Single-residue variants of a minibinder against an LmbE family protein

The target is a bacterial LmbE family protein. Its binding site combines helical surfaces, bearing both nonpolar and charged side chains, with an alanine-rich loop.

Target sequence: MLNLSPTTPLRLLCLGAHCDDIEIGAGGTLLHWLQQGRVAAVHWVVWAATEERAQEAEASARLFLAAAPAGAVTIRVHHFADGSLLAERAAIKQEFEHLKAFEPNLILTHYQHDLHQDHRLVSELTWNTFRSHLILEYEIPKYDGDLGNPAAFVELPAAVLDAKLQLLREGFSSQSGKHWYDDETFRALPRLRGIQSGTRYAEAFHLRKLLLG

Starting binder sequence: GRKHRRRVRRAVERIRRVMNRIIEDVRESDAGEEEKARRVRDLRALRALMVKEMVEALYEEDKAAQ

Backbone model:
């Protein structure tokens, strides 16, 4: 398969509705690209967090981004109401407009057809705000079975996947008692996406627009 | 200063603790020995990079605050 790897340093905007969304959907990709030295800057934004969860979210982001160059990382955790982001659409859109000043060249966001309404709102506002950008929509495995047919794959070395899973456990220890929040769950999807992409493990993204030169 | 060295020590200890745990889990897994060795080597390289960049980032933050 043709491997398209841009040489331009990445200015990543990472968007998650809730704590752990970015890590679950794209954490391996971030670790891999950081390890390869491809990332020049990261803006990491979480929209819905309680004060208690915000500290957990910031600590997790700093672990995942630990390999980023000095001065390259900005983490913003907002306190909009979980499950009710749609009711605050106008305020959230205003914050999205401020993110343009970062000048991202690649944006990681939620899948447009995610069945969680907060995820869909973040995805919608991403496309409404950023018009000339590569946008990758990551997947969140959930009970409602809304995984689609993604078209973009980032191969994960086994060690990168190992690190992702351990960092998830460390960063969100409050979730460790839940049946579904375990290594087996978060390894299974990358294993299946590896099969689709002719690799052992991959994180997959929905891709709707790509400019080829 | 003393606050900076404490922040650095705390950050390094956290990275090491987290990464050492997964390195040991890989060693104890039922994967083939060549696969284990490769994964352990790669995890150690990632741990070293995380420590190096974290220390540099905290040093630059401390300089900027002066």
């Amino acid at each position: 398969m043709l491997n398209l790897s841009p040489t331009t340093p990445l200015r990543l905007l990472c968007l998650g509705a809730h704590c752990d969304d970015i890590e679950i959907g794209a954490g391996g990709t971030l670790l891999h690209w950081l390890q390869q030295g491809r990332v020049a800057a990261v803006h990491w934004v979480v929209w819905a967090a309680t004060e208690e969860r915000a500290q957990e979210a910031e600590a997790s982001a700093r672990l995942f981004l630990a390999a980023a160059p000095a001065g390259a990382v900005t983490i913003r955790v907002h306190h909009f109401a979980d499950g009710s982001l749609l009711a605050e659409r106008a305020a959230i859109k205003q914050e999205f407009e401020h993110l343009k000043a970062f000048e991202p060249n690649l944006i990681l966001t939620h899948y447009q057809h995610d069945l969680h309404q907060d995820h869909r709102l973040v995805s919608e506002l991403t496309w409404n705000t950023f018009r000339s950008h590569l946008i990758l929509e990551y997947e969140i495995p959930k009970y409602d079975g809304d995984l689609g047919n993604p078209a973009a794959f980032v191969e994960l070395p086994a060690a990168v996947l190992d690190a992702k899973l351990q960092l998830l456990r460390e960063g969100f220890s409050s979730q460790s008692g839940k049946h579904w929040y375990d290594d087996e769950t978060f390894r299974a999807l990358p294993r299946l996406r590896g099969i689709q992409s002719g690799t052992r493990y991959a994180e997959a993204f929905h891709l709707r627009k790509l400019l080829l030169g | 200063g003393r606050k900076h060295r404490r922040r650095v020590r705390r950050a390094v200890e956290r990275i090491r603790r987290v990464m050492n745990r997964i390195i040991e889990d890989v060693r104890e897994s039922d994967a083939g020995e060549e696969e284990k060795a490769r994964r352990v080597r790669d995890l150690r390289a990632l741990r070293a990079l995380m420590v190096k960049e974290m220390v540099e980032a905290l040093y630059e933050e401390d300089k900027a605050a002066q």

The 66-residue binder meets the site with two helices. Helix 1 lies against target L63, D162, Q166 and E170, while helix 2 runs from target A158 and A159, past Q35, to the loop spanning A66 to A70. All structures and binding outcomes here are computed predictions, and none comes from an experiment. Each round makes one replacement in the parent sequence, meaning the best design up to that point.

Round 1. With V to R at position 26 of helix 1, the binder is predicted to underperform the parent sequence by a wide margin. The valine only grazes target D162, whereas the arginine forms a salt bridge with it but also approaches target R187. Binder L43 loses its contact with D162. Charge repulsion and disturbed packing may together outweigh the new bridge.

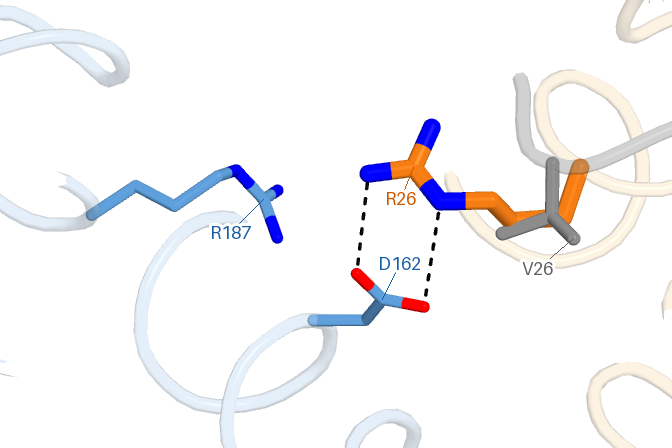
V to R at position 26, with the old side chain in gray, the new one in orange, and target D162 and R187 in blue. Throughout, dashed lines are the polar contacts of just the one model drawn; the discussion ignores those that don't recur across predictions.

Round 2. Against the target, the variant with E to I at position 53 of helix 2 is predicted to perform far worse than the parent sequence. The glutamate rests against target A67 in the loop. The isoleucine variant cannot be placed reliably on the target, so no contacts are available to explain the loss.

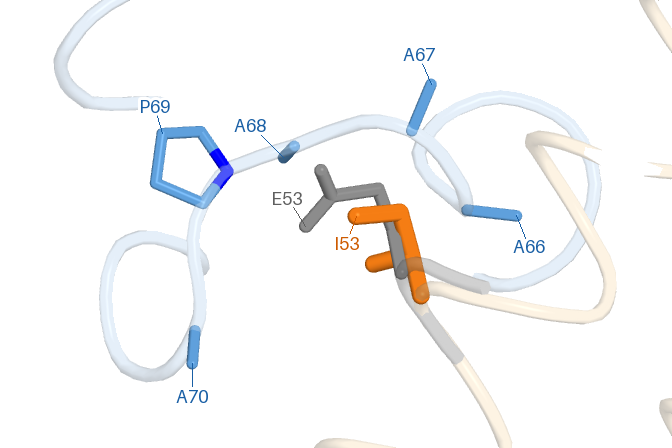
E to I at position 53, with target loop residues A66 to A70.

Round 3. The computed outcome of E to N at position 53 is a large improvement in target engagement. Where the glutamate simply touches target A67, the asparagine lies against A67 and A68 and hydrogen bonds to their backbone. Alanine side chains offer no polar partners, so a short amide that reaches the main chain probably suits this loop. The variant becomes the parent sequence.

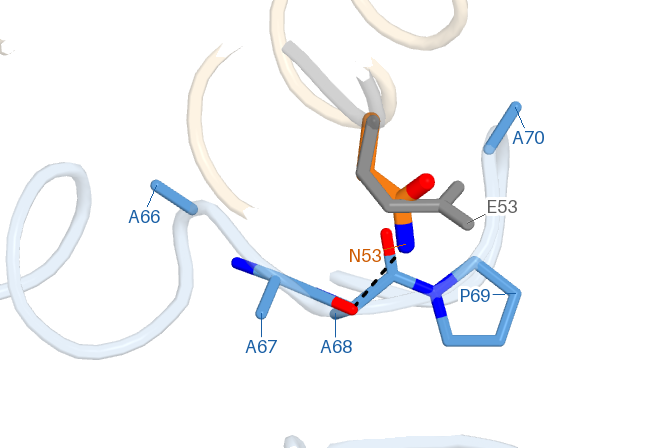
E to N at position 53, with target loop residues A66 to A70.

Round 4. Versus the parent sequence, the variant with L to H at position 46 of helix 2 is expected to be a much weaker binder. The leucine contacts target Q35, and the histidine adds a hydrogen bond to it while reaching target L31. Some contacts form elsewhere, but binder L43 separates from target D162 and A163, and binder L49 from Q35. The polar ring may unsettle the packing of helix 2.

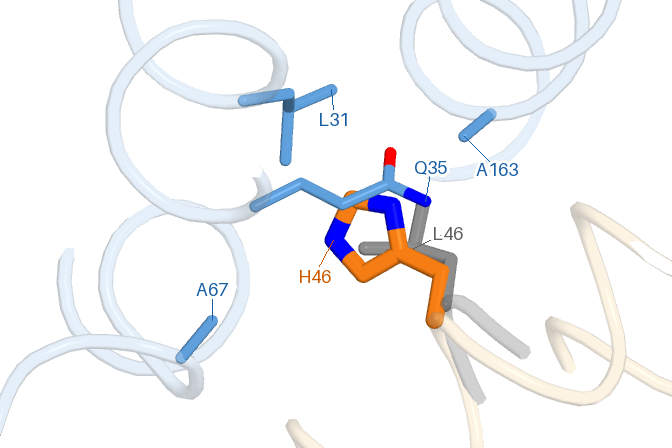
L to H at position 46, with target L31, Q35, A67 and A163.

Round 5. With L to R at position 43 of helix 2, the binder is predicted to roughly match the parent sequence. The leucine covers target A159, D162 and A163. The arginine keeps the A159 contact and forms a salt bridge with D162, while binder R39 loses its own bridge to that residue. The changes appear to cancel, and the leucine stays.

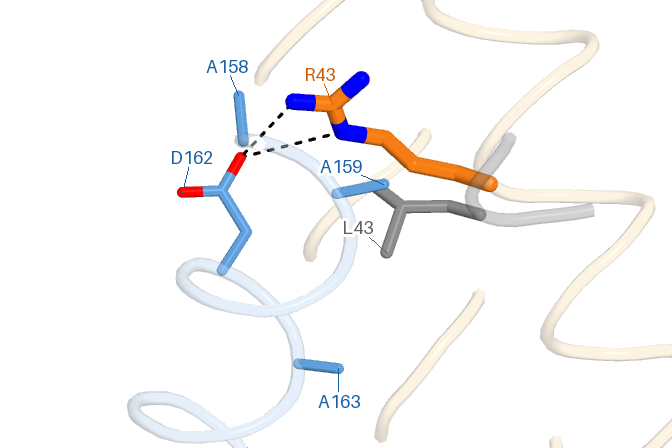
L to R at position 43, with target A158, A159, D162 and A163.

Round 6. The variant with L to Y at position 43 performs far worse than the parent sequence in the predictions. No dependable bound arrangement emerges, so the fate of the leucine's contacts is unknown. Since the long, flexible arginine is tolerated, the difficulty may lie in fitting a rigid aromatic ring against this target helix.

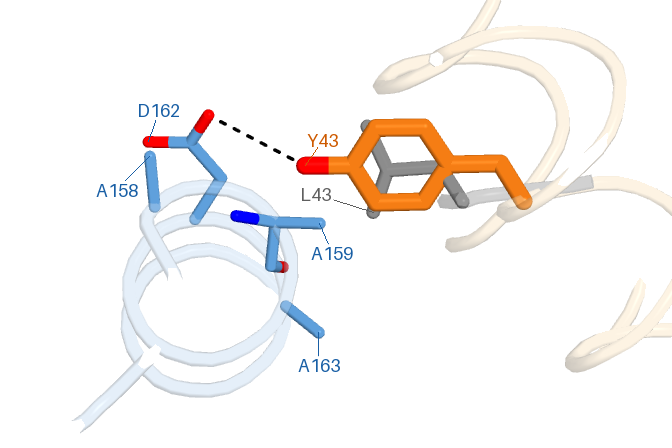
L to Y at position 43, with target A158, A159, D162 and A163.

Round 7. The modelled outcome of E to Y at position 60, late in helix 2, is essentially no change in engagement. The glutamate contacts target A70, and the tyrosine extends this to G71. These small residues probably offer a ring little surface to bury. The parent sequence is retained.

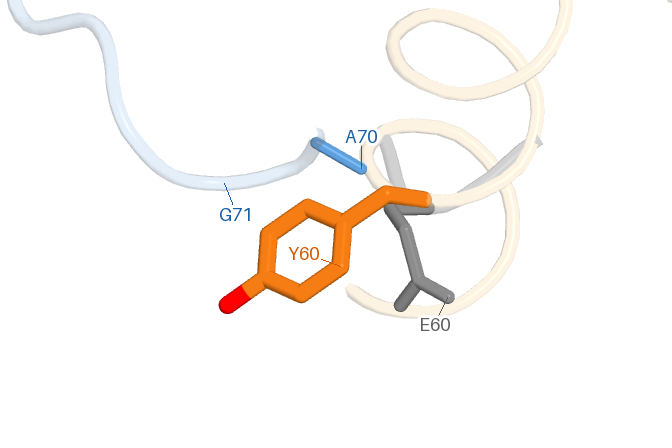
E to Y at position 60, with target A70 and G71.

Round 8. Versus the parent sequence, the variant with I to A at position 22 of helix 1 is predicted to be the stronger binder. The isoleucine touches target D162 and Q166, and the alanine only Q166. However, binder V18 now reaches target L167, binder R21 gains a salt bridge with target E170, and binder D25 hydrogen bonds to Q166. A smaller side chain plausibly lets helix 1 settle closer. This replacement is carried forward.

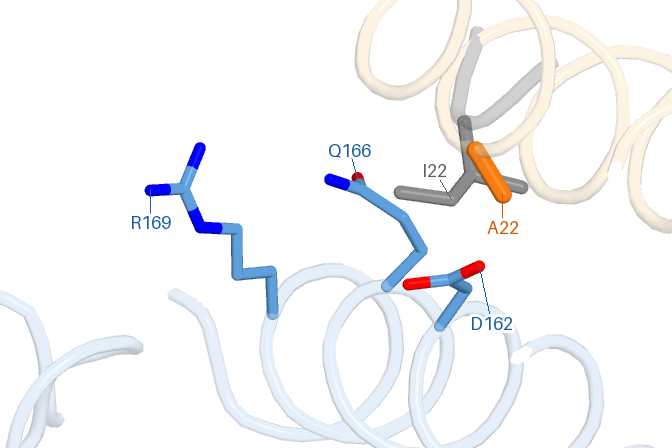
I to A at position 22, with target D162, Q166 and R169.

Round 9. With E to Q at position 60, the binder is expected to match the parent sequence. The glutamate now only brushes target A70, and the glutamine makes fuller contact. Neither that contact nor removal of the charge seems to matter, and the replacement is not kept.

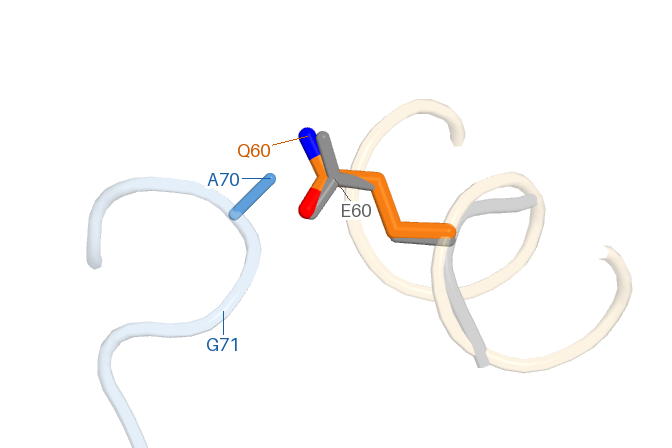
E to Q at position 60, with target A70 and G71.

Round 10. Against the target, the variant with V to E at position 18 of helix 1 is computed to perform on par with the parent sequence. The valine sits among target Q166, L167 and E170. The glutamate hydrogen bonds to Q166 but brings negative charge near E170, which loses its salt bridges with binder R14 and R17. Gain and cost probably balance, and the valine stays.

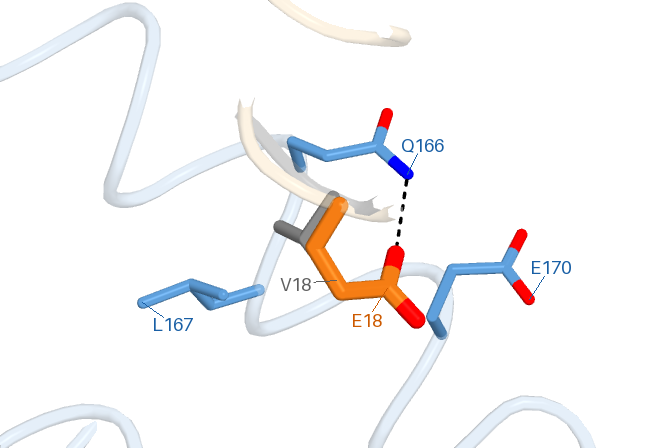
V to E at position 18, with target Q166, L167 and E170.

Round 11. The predicted outcome of D to T at position 25 of helix 1 is no appreciable change in engagement. The aspartate hydrogen bonds to target Q166 but lies near the similarly charged target D183, while the threonine only skims Q166. Relief from repulsion may offset the lost bond. The aspartate is retained.

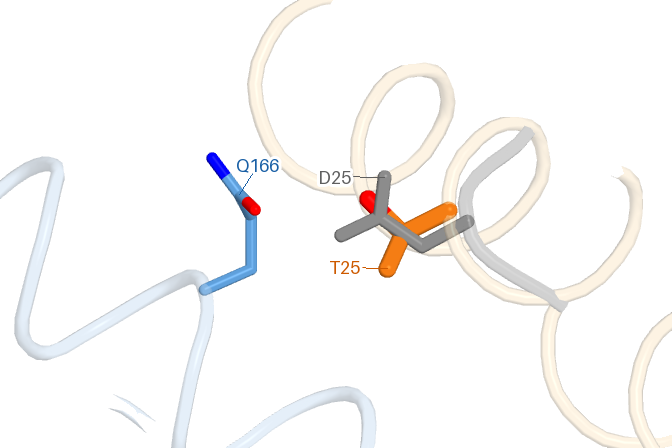
D to T at position 25, with target Q166.

Round 12. Versus the parent sequence, the variant with L to T at position 58 of helix 2 is expected to be the weaker binder. The leucine makes marginal contact with target R62, and the threonine has no persistent partner on the target. Binder M54 also loses its contact with R62. The leucine may support neighboring side chains or the helix itself, which threonine generally favors less.

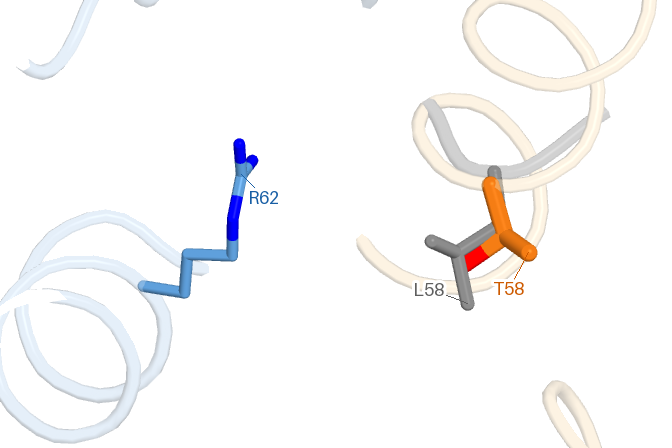
L to T at position 58, with target R62.

Round 13. With E to R at position 60, the binder is predicted to do about as well as the parent sequence. Unlike the loosely engaged glutamate, the arginine lies along target A70 and G71, and binder A57 also meets A70. Even a charge reversal seems to count for little here, and it is not adopted.

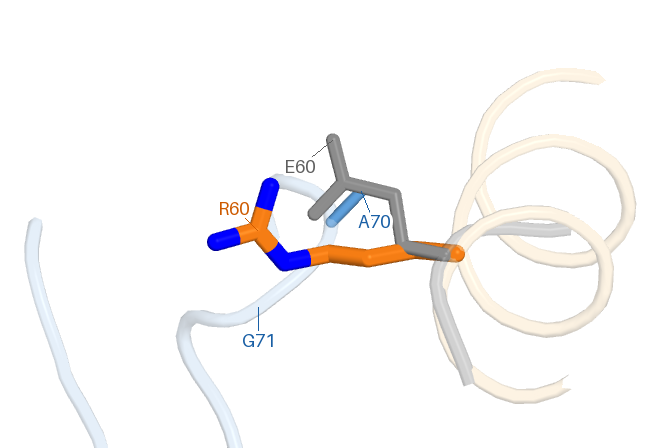
E to R at position 60, with target A70 and G71.

Round 14. The variant with A to L at position 57 of helix 2 is computed to perform worse than the parent sequence. The leucine sits against target A70, which the alanine scarcely reaches. Meanwhile, target R62 loses its contact with binder M54 and its salt bridge with binder E61. The added bulk may lever this end of the helix away from R62.

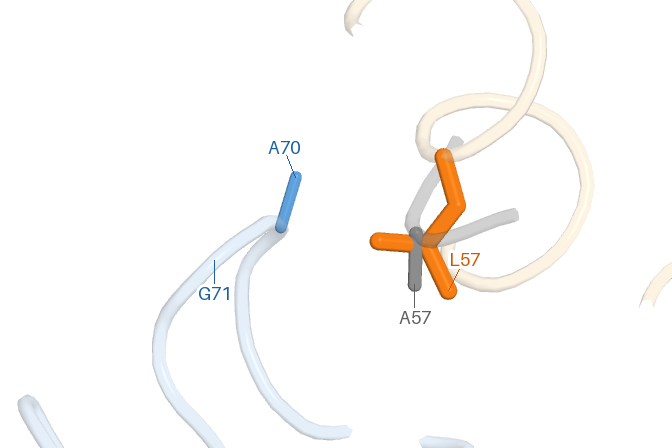
A to L at position 57, with target A70 and G71.

Round 15. The modelled outcome of I to Y at position 15 of helix 1 is a large loss of engagement. The isoleucine lightly touches target L63 and A66, whereas the tyrosine presses against target L63 and L167. Binder N53 loses its contact and backbone hydrogen bond with target A68, suggesting that the ring displaces helix 2 from the loop.

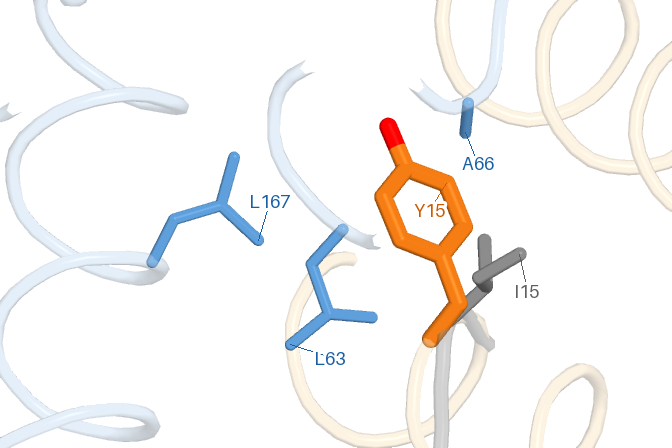
I to Y at position 15, with target L63, A66 and L167.

Round 16. Versus the parent sequence, the variant with A to L at position 22 is predicted to be a far weaker binder. The leucine adds target D162 and A163 to the alanine's contact with Q166. However, binder V18, M19 and R21 lose their packing against target L167, A163 and Q166, respectively. As with isoleucine, a larger side chain here appears to hold its neighbors off the target.

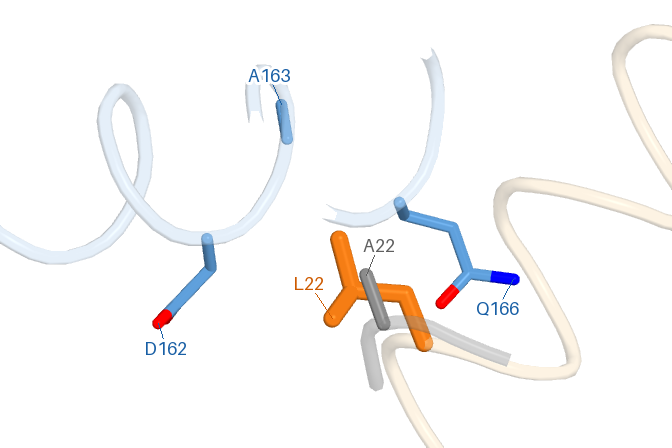
A to L at position 22, with target D162, A163 and Q166.

Round 17. With E to D at position 60, the binder is expected to match the parent sequence. The glutamate grazes target A70, and the shorter aspartate is similarly peripheral to A70 and G71. This fits a position at the edge of the interface, and the parent sequence stands.

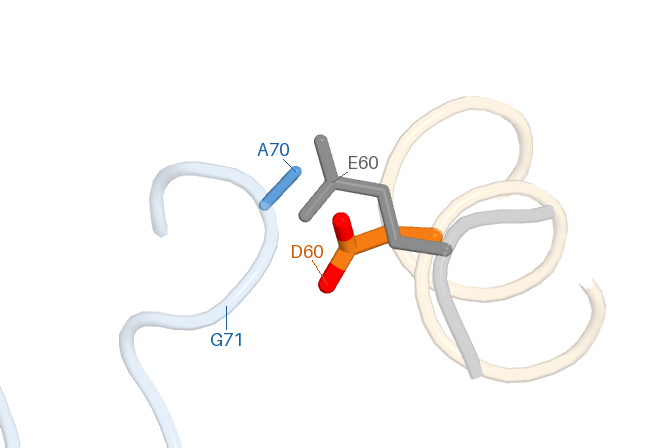
E to D at position 60, with target A70 and G71.

The best design carries E to N at position 53 and I to A at position 22. It is predicted to engage the target far better than the starting sequence, and its interface is modelled with confidence.

Final binder sequence: GRKHRRRVRRAVERIRRVMNRAIEDVRESDAGEEEKARRVRDLRALRALMVKNMVEALYEEDKAAQ

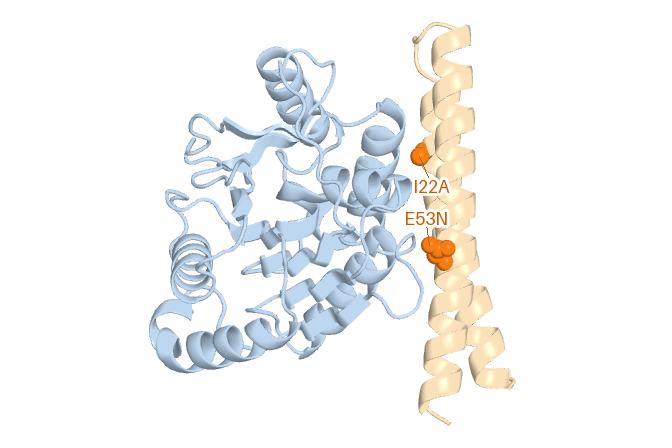
The final complex, with the target in pale blue, the binder in pale orange, and the changed side chains at positions 22 and 53 as orange spheres.

The predictions favor a binder with a short amide at position 53, where asparagine hydrogen bonds to the backbone of target A67 and A68, and a small side chain at position 22, facing target Q166. Nonpolar residues supply much of the remaining packing: binder V18, M19 and L43 along the target helix from A159 to E170, binder L46 and L49 at target Q35, and binder M50 and M54 at target A66. Salt bridges join binder R14, R17 and R21 to target E170, binder R39 to target D162, and binder E61 to target R62, although none of these charged positions is varied directly. Binder position 60 accepts every residue tried, and positions 18, 25 and 43 tolerate glutamate, threonine and arginine, respectively.

The predictions disfavor larger aliphatic side chains at binder positions 22 and 57, tyrosine at 15 and 43, isoleucine at 53, and the polar or charged replacements tried for V26, L46 and L58. Several of these add local contacts while others disappear elsewhere. The favored side chains appear to be those that fit their own site and leave both helices seated on the target.